Sequence changes in a nanobody designed against Hfq

The target is the RNA chaperone Hfq from a Planctomycetota bacterium: MGTLPALKVFEEEISQLKKQVEGIRKKMKAAGPGPASADILNRYVGKRVAFALRNGQEVAATLVEHDRYNCLVETGDGQMVLLKHAIDTVKPLE

The starting nanobody, numbered sequentially like the target: QVQLQESGGGLVQAGGSLRLSCAASGTTVSTNNSGWYRQAPGKEREFVATILTGGRTVYADSVKGRFTISRDNAKNTVYLQMNSLKPEDTAVYYCAVYDFSRGYQTYWGQGTQVTVSS

The predicted pose of the binder on its target:
């Protein structure tokens, strides 16, 4: 199994997505309040939740922050950005 | 080269306190996210606390109210104040800096042992 190459590809994809997320966050700040300020996910900021992804994976993590398109989460291996369009469900774990 | 050096670990009785320090070089804690993680023997590494570039903090539920993450930007150092320690807090504690400016890299320290006796 090419576990190490697969992990490297995953890390590279996260890196590219985080650059895109940072650019999007700058745009949202400049545009003022938007859907993120009314987003139901606000209630889960700081909480441990399970993200069921549409690819069938589940990620258990603490929601750190989110904007219109993205969630920043904490796992045991550090921070990760999840794209909201890839999330099927969010369930509280606490 | 990025280096993270943890210190302040040791043996403490339950109910006691410890303050961990993480001195960073080669990366800047004020412009990056920083955090503390821990790993007990036979368990997966778990998130403990993070401090974001804007100063906002987030904690794992198991440590909320007992642990406080902070930083000193002038010393380029991140801290973890641990109060009301419990035996289940026994672990190796790792500092991490999540440096978006350096190719989306997470840098880890070597870890410092915290042992809480009952």
């Amino acid at each position: 199994m090419g576990t190490l190459p697969a992990l490297k590809v995953f890390e590279e994809e996260i890196s590219q997505l985080k650059k895109q997320v940072e650019g999007i966050r700058k745009k949202m700040k400049a545009a003022g309040p938007g859907p993120a300020s009314a987003d139901i996910l606000n209630r889960y900021v700081g909480k441990r939740v399970a993200f069921a992804l549409r690819n069938g994976q589940e990620v258990a993590a603490t929601l750190v922050e989110h904007d219109r398109y993205n969630c920043l989460v904490e796992t045991g291996d550090g921070q990760m950005v999840l794209l909201k369009h890839a999330i099927d469900t969010v369930k509280p774990l606490e | 080269q990025v280096q993270l050096q943890e210190s302040g670990g040791g043996l403490v009785q339950a109910g006691g306190s410890l303050r961990l320090s993480c001195a960073a070089s080669g990366t800047t804690v004020s412009t990056n996210n920083s955090g503390w993680y821990r790993q007990a023997p036979g368990k997966e590494r778990e998130f403990v606390a993070t401090i974001l570039t804007g100063g906002r903090t987030v904690y794992a539920d198991s440590v909320k109210g007992r642990f406080t993450i902070s930083r000193d930007n002038a010393k380029n150092t991140v801290y973890l104040q641990m109060n009301s320690l419990k035996p289940e807090d026994t672990a190796v504690y790792y500092c991490a800096v999540y440096d978006f400016s350096r190719g989306y890299q997470t840098y880890w320290g070597q870890g410092t042992q915290v042992t809480v006796s009952s």

All structures and binding effects here are computed rather than measured, so they may be mistaken.

The first mutant pairs L52Q in the nanobody's CDR2 with Y98R in CDR3, and is a poorer predicted binder than the starting design. Both edits make their sites more polar, but neither design settles into a reliable pose, so there are no contacts to explain the drop. The start remains the running best.

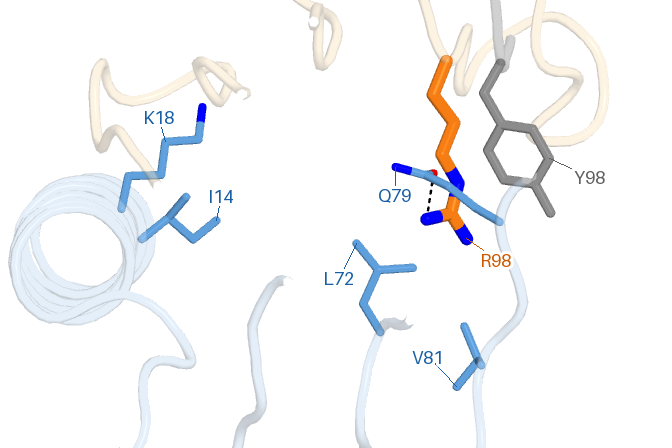
Y98R near target L72, Q79 and V81, with the old side chain gray, the new one orange and target residues blue. The close-ups each come from a single predicted structure, whose polar contacts are dashed; some don't hold up in repeat predictions, and the text doesn't count them.

Y98M with Y104S is predicted to be deleterious. This removes two aromatic rings from CDR3, which may cost packing surface, but the pose stays uncertain and the edits cannot be judged separately.

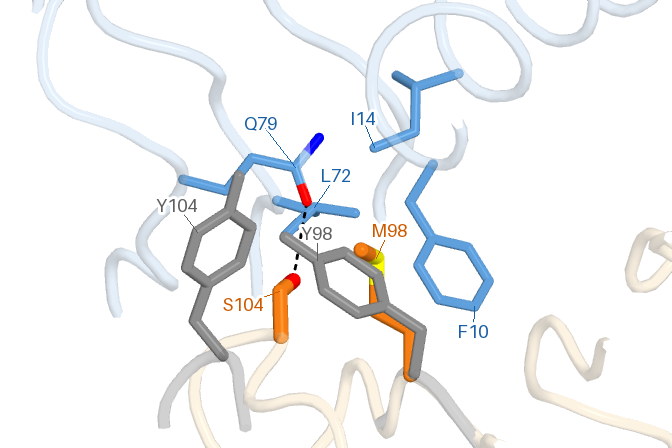
Y98M and Y104S with target F10, I14, L72 and Q79.

V58L in CDR2 is predicted to be neutral. The side chain grows by one carbon and stays hydrophobic. With no dependable pose on either side, this says little about the site, and V58 stays.

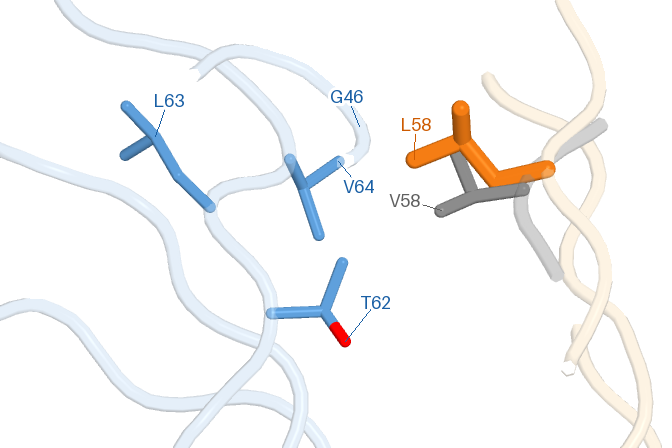
V58L with target T62, L63 and V64.

L52R gives a poorer predicted binder. It replaces a hydrophobic CDR2 side chain with a long, charged one, again without a defined pose. Both mutants that put a polar residue here fare worse, which tentatively suggests that leucine suits the site.

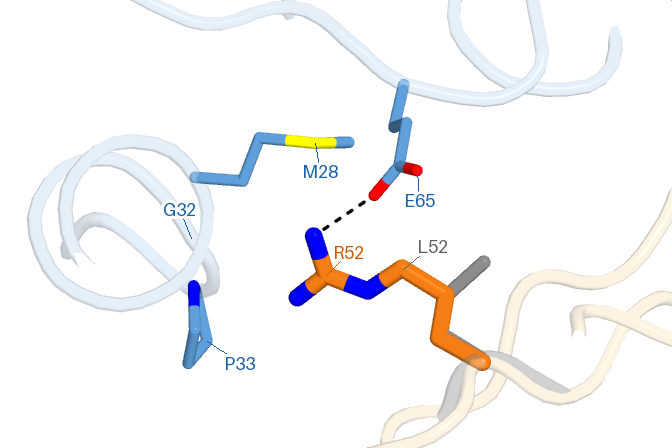
L52R with target M28, P33 and E65.

Y98H is predicted to be beneficial and becomes the running best. A credible pose now appears, with H98 packed against target G78 and Q79. Glycine has no side chain and lets a ring lie close to the backbone, and the smaller imidazole may fit this spot more comfortably than tyrosine.

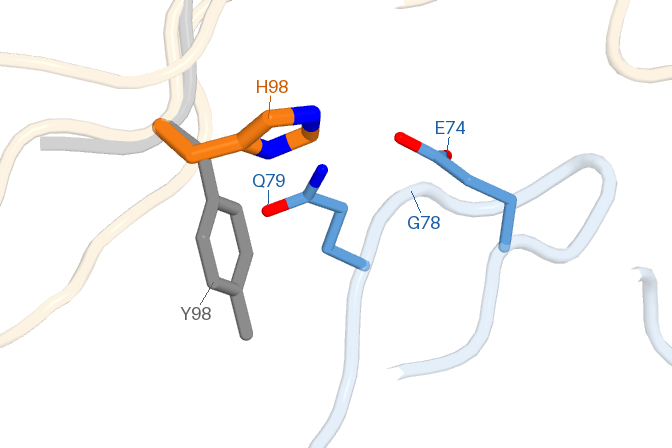
Y98H with target E74, G78 and Q79.

Adding S101I in CDR3 is predicted to be neutral. Neither residue makes a consistent contact with Hfq, so the extra hydrophobic surface seems to go unused. Elsewhere, a salt bridge between nanobody D61 and target K47 disappears with little net effect. The edit is not kept.

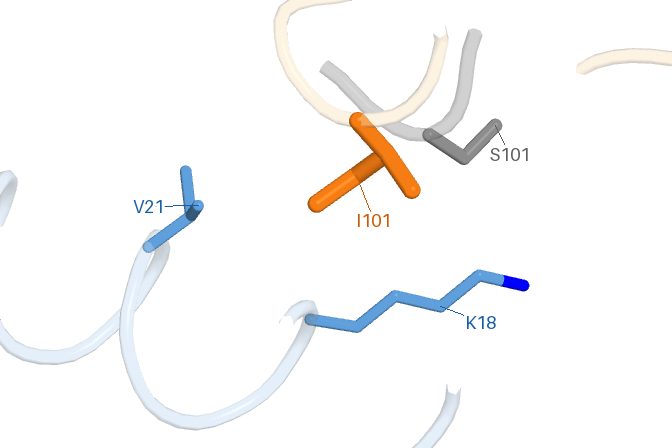
S101I with target K18 and V21.

T106S, also in CDR3, makes a much better predicted binder and joins H98 in the running best. Neither threonine nor serine holds a contact with the target, but nanobody L52 now packs against target E65. Dropping the methyl group might let the loop or the whole domain settle differently, although one new contact hardly explains so large a gain.

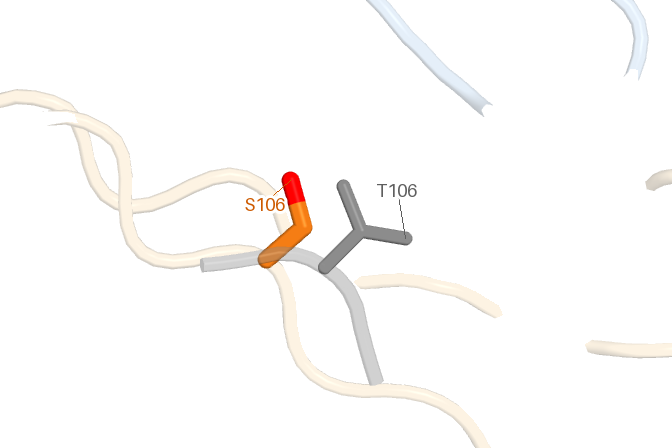
T106S, with no target residue close enough to be drawn.

N33Y in CDR1 is predicted to be strongly deleterious. N33 lies against target Q79 and hydrogen bonds to it, a natural pairing of two amides. With tyrosine, the model can no longer place the nanobody reliably. The ring probably cannot reproduce that short polar contact.

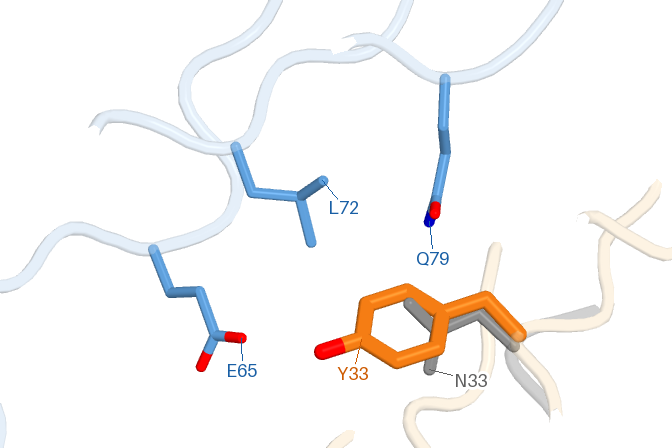
N33Y with target E65, L72 and Q79.

Combining H98Y and F100M in CDR3 yields a far poorer predicted binder. Y98 still packs against target G78 and Q79 and adds a hydrogen bond to the Q79 backbone, while nanobody Y104 gains one to the same residue. F100 rests on target L72, a contact that methionine does not maintain. The new bonds evidently do not offset the cost, but this mutant alone cannot show which edit is responsible.

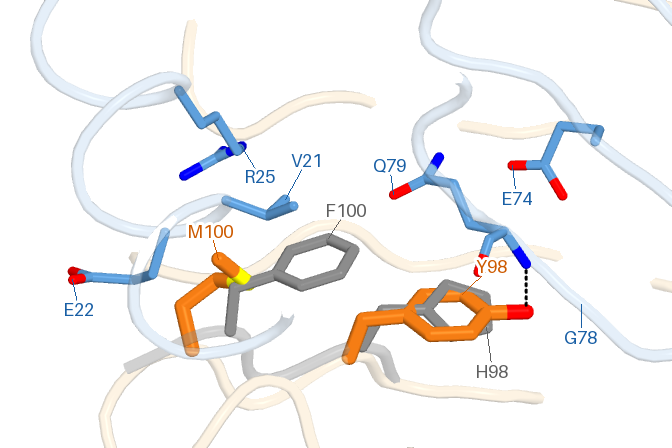
H98Y and F100M with target V21, R25, G78 and Q79.

R56L in CDR2 is predicted to be highly deleterious. R56 forms a salt bridge with target E65 and a hydrogen bond to the backbone of target V64. A leucine side chain can do neither, and the pose becomes uncertain, which suggests that this arginine anchors the loop.

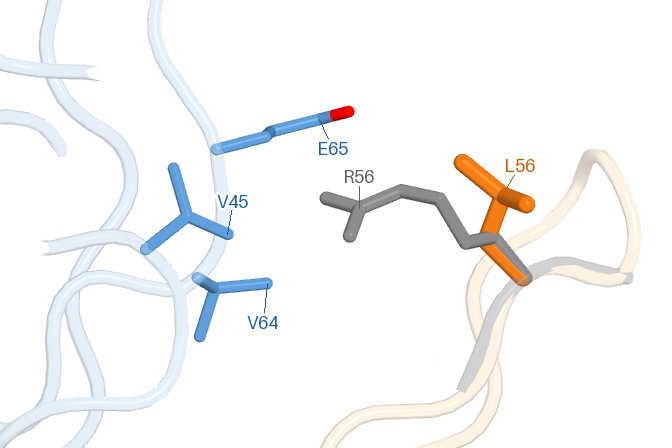
R56L with target V45, V64 and E65.

The mutant carrying both N33Y and H98Y is a much poorer predicted binder. The original residues both touch target Q79, and with two tyrosines no reliable pose remains. N33Y does this much by itself, so the result says little about position 98.

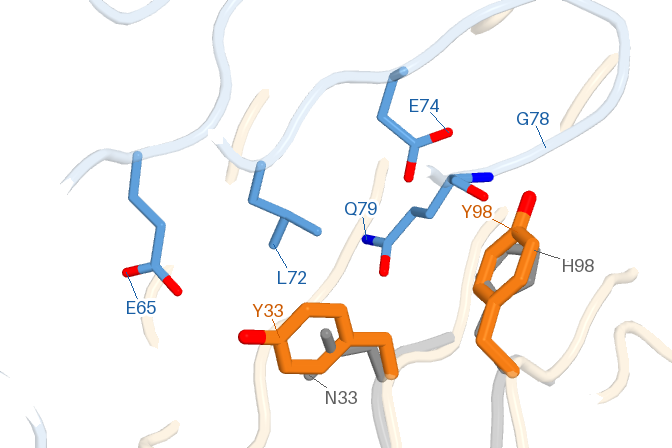
N33Y and H98Y with target L72, E74, G78 and Q79.

H98Y alone is predicted to be strongly deleterious. Tyrosine keeps the packing against target G78 and Q79 and again bonds to the Q79 backbone, so the contacts do not explain the loss. The reversion is thus enough for a large drop without F100M, and an extra hydrogen bond need not mean a better design.

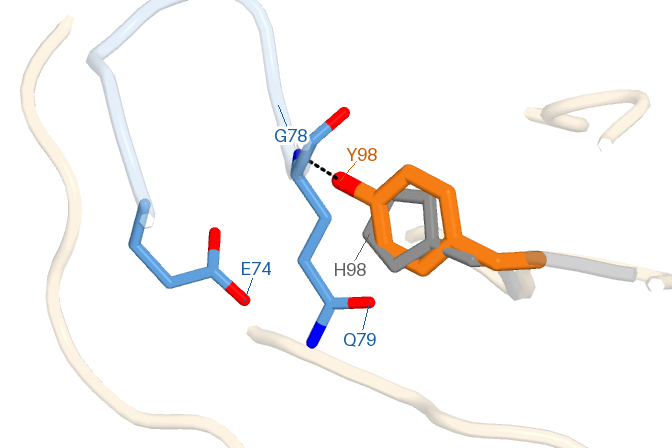
H98Y with target E74, G78 and Q79.

V58I together with H98Q produces a far poorer predicted binder. In the running best, V58 packs against target V64 and H98 against target G78 and Q79, whereas the mutant has no trustworthy pose. Isoleucine could crowd the first site, or glutamine could be a poor substitute for a flat ring at the second; the two effects cannot be separated.

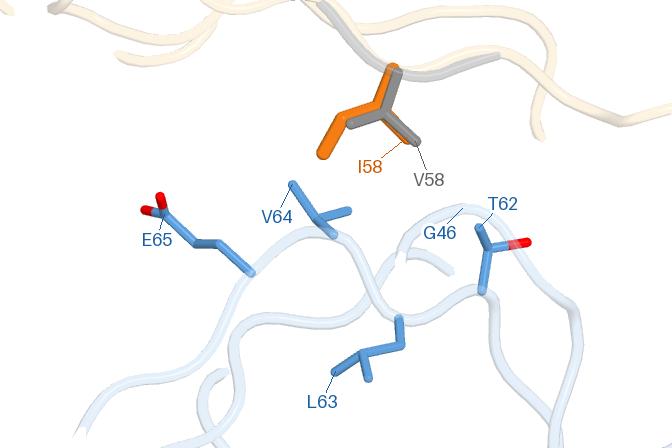
V58I with target T62, V64 and E65.

N33S is predicted to be severely deleterious. The well-defined pose is lost, along with the asparagine's hydrogen bond and packing with target Q79. Since a small hydroxyl residue fares badly just as a large one does, the site probably needs the reach and amide group of asparagine.

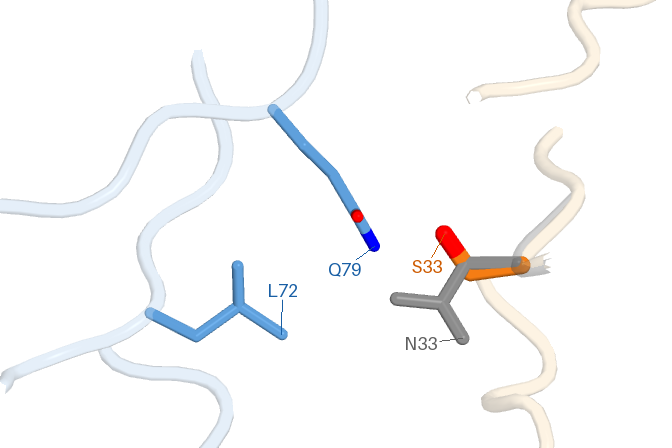
N33S with target L72 and Q79.

T28I in CDR1 with F100I in CDR3 is predicted to be beneficial, and both enter the running best. Position 28 has no lasting target contact before or after. I100 gives up the phenylalanine's contact with target L72, while nanobody Y104 gains packing against target L72 and V81. The smaller residue may make room for Y104 on this hydrophobic patch, but neither edit is tested alone.

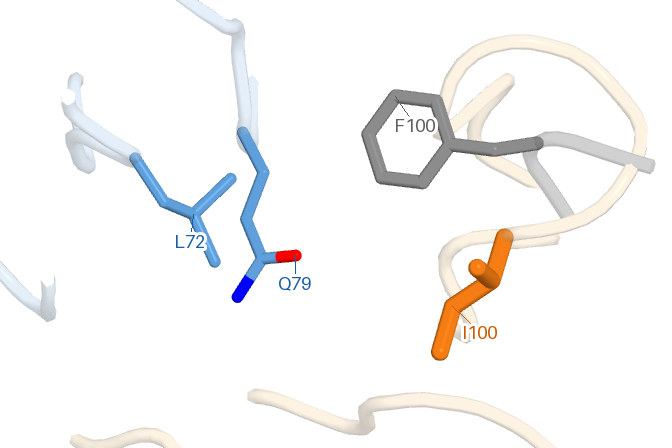
F100I with target L72 and Q79.

T50K in CDR2 gives a much poorer predicted binder and is not kept. T50 packs against target V64 and E74 and hydrogen bonds to target E74 and Q79. Lysine might seem a good partner for the glutamate, yet the pose becomes unreliable, probably because a long, charged chain cannot fit where threonine does.

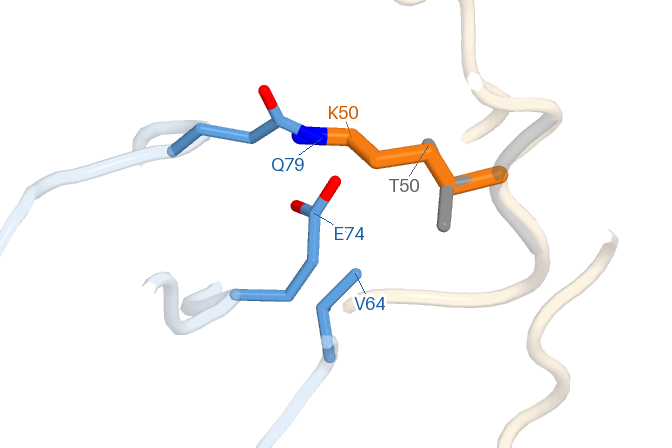
T50K with target V64, E74 and Q79.

The best design overall carries T28I, Y98H, F100I and T106S. It is a far better predicted binder than the start, with moderate confidence in its modelled interface: QVQLQESGGGLVQAGGSLRLSCAASGTIVSTNNSGWYRQAPGKEREFVATILTGGRTVYADSVKGRFTISRDNAKNTVYLQMNSLKPEDTAVYYCAVHDISRGYQSYWGQGTQVTVSS

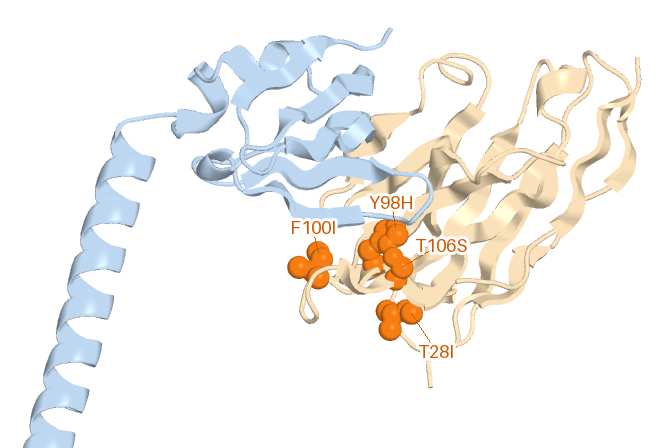
The final complex, with Hfq pale blue, the nanobody pale orange and the changed side chains as orange spheres.

On this target, the predictions favor compact polar side chains around Hfq E74, G78 and Q79: asparagine at nanobody position 33, threonine at 50 and histidine at 98. At Hfq V64 and E65, they favor arginine at nanobody position 56, with L52 and V58 supplying hydrophobic packing. Nanobody Y104 covers target L72, Q79 and V81. Serine at 106 and the isoleucine pair at 28 and 100 are favored despite making no stable contact themselves.

The framework also contributes in the model, though no edit tests it. Nanobody Y37 hydrogen bonds to target E74, and nanobody R45 and K64 to the backbones of target G76 and G46, respectively. Nanobody F47 packs against target T62 and E74, and nanobody W108 against target D77 and G78. Like charges remain close in two places: nanobody D61 with target E94, and nanobody K64 with target K47.

The predictions argue against tyrosine or serine at nanobody position 33, lysine at 50, leucine at 56, tyrosine at 98 and, less certainly, arginine at 52. Above all, they favor preserving the size and hydrogen bonding of the small residues around target Q79.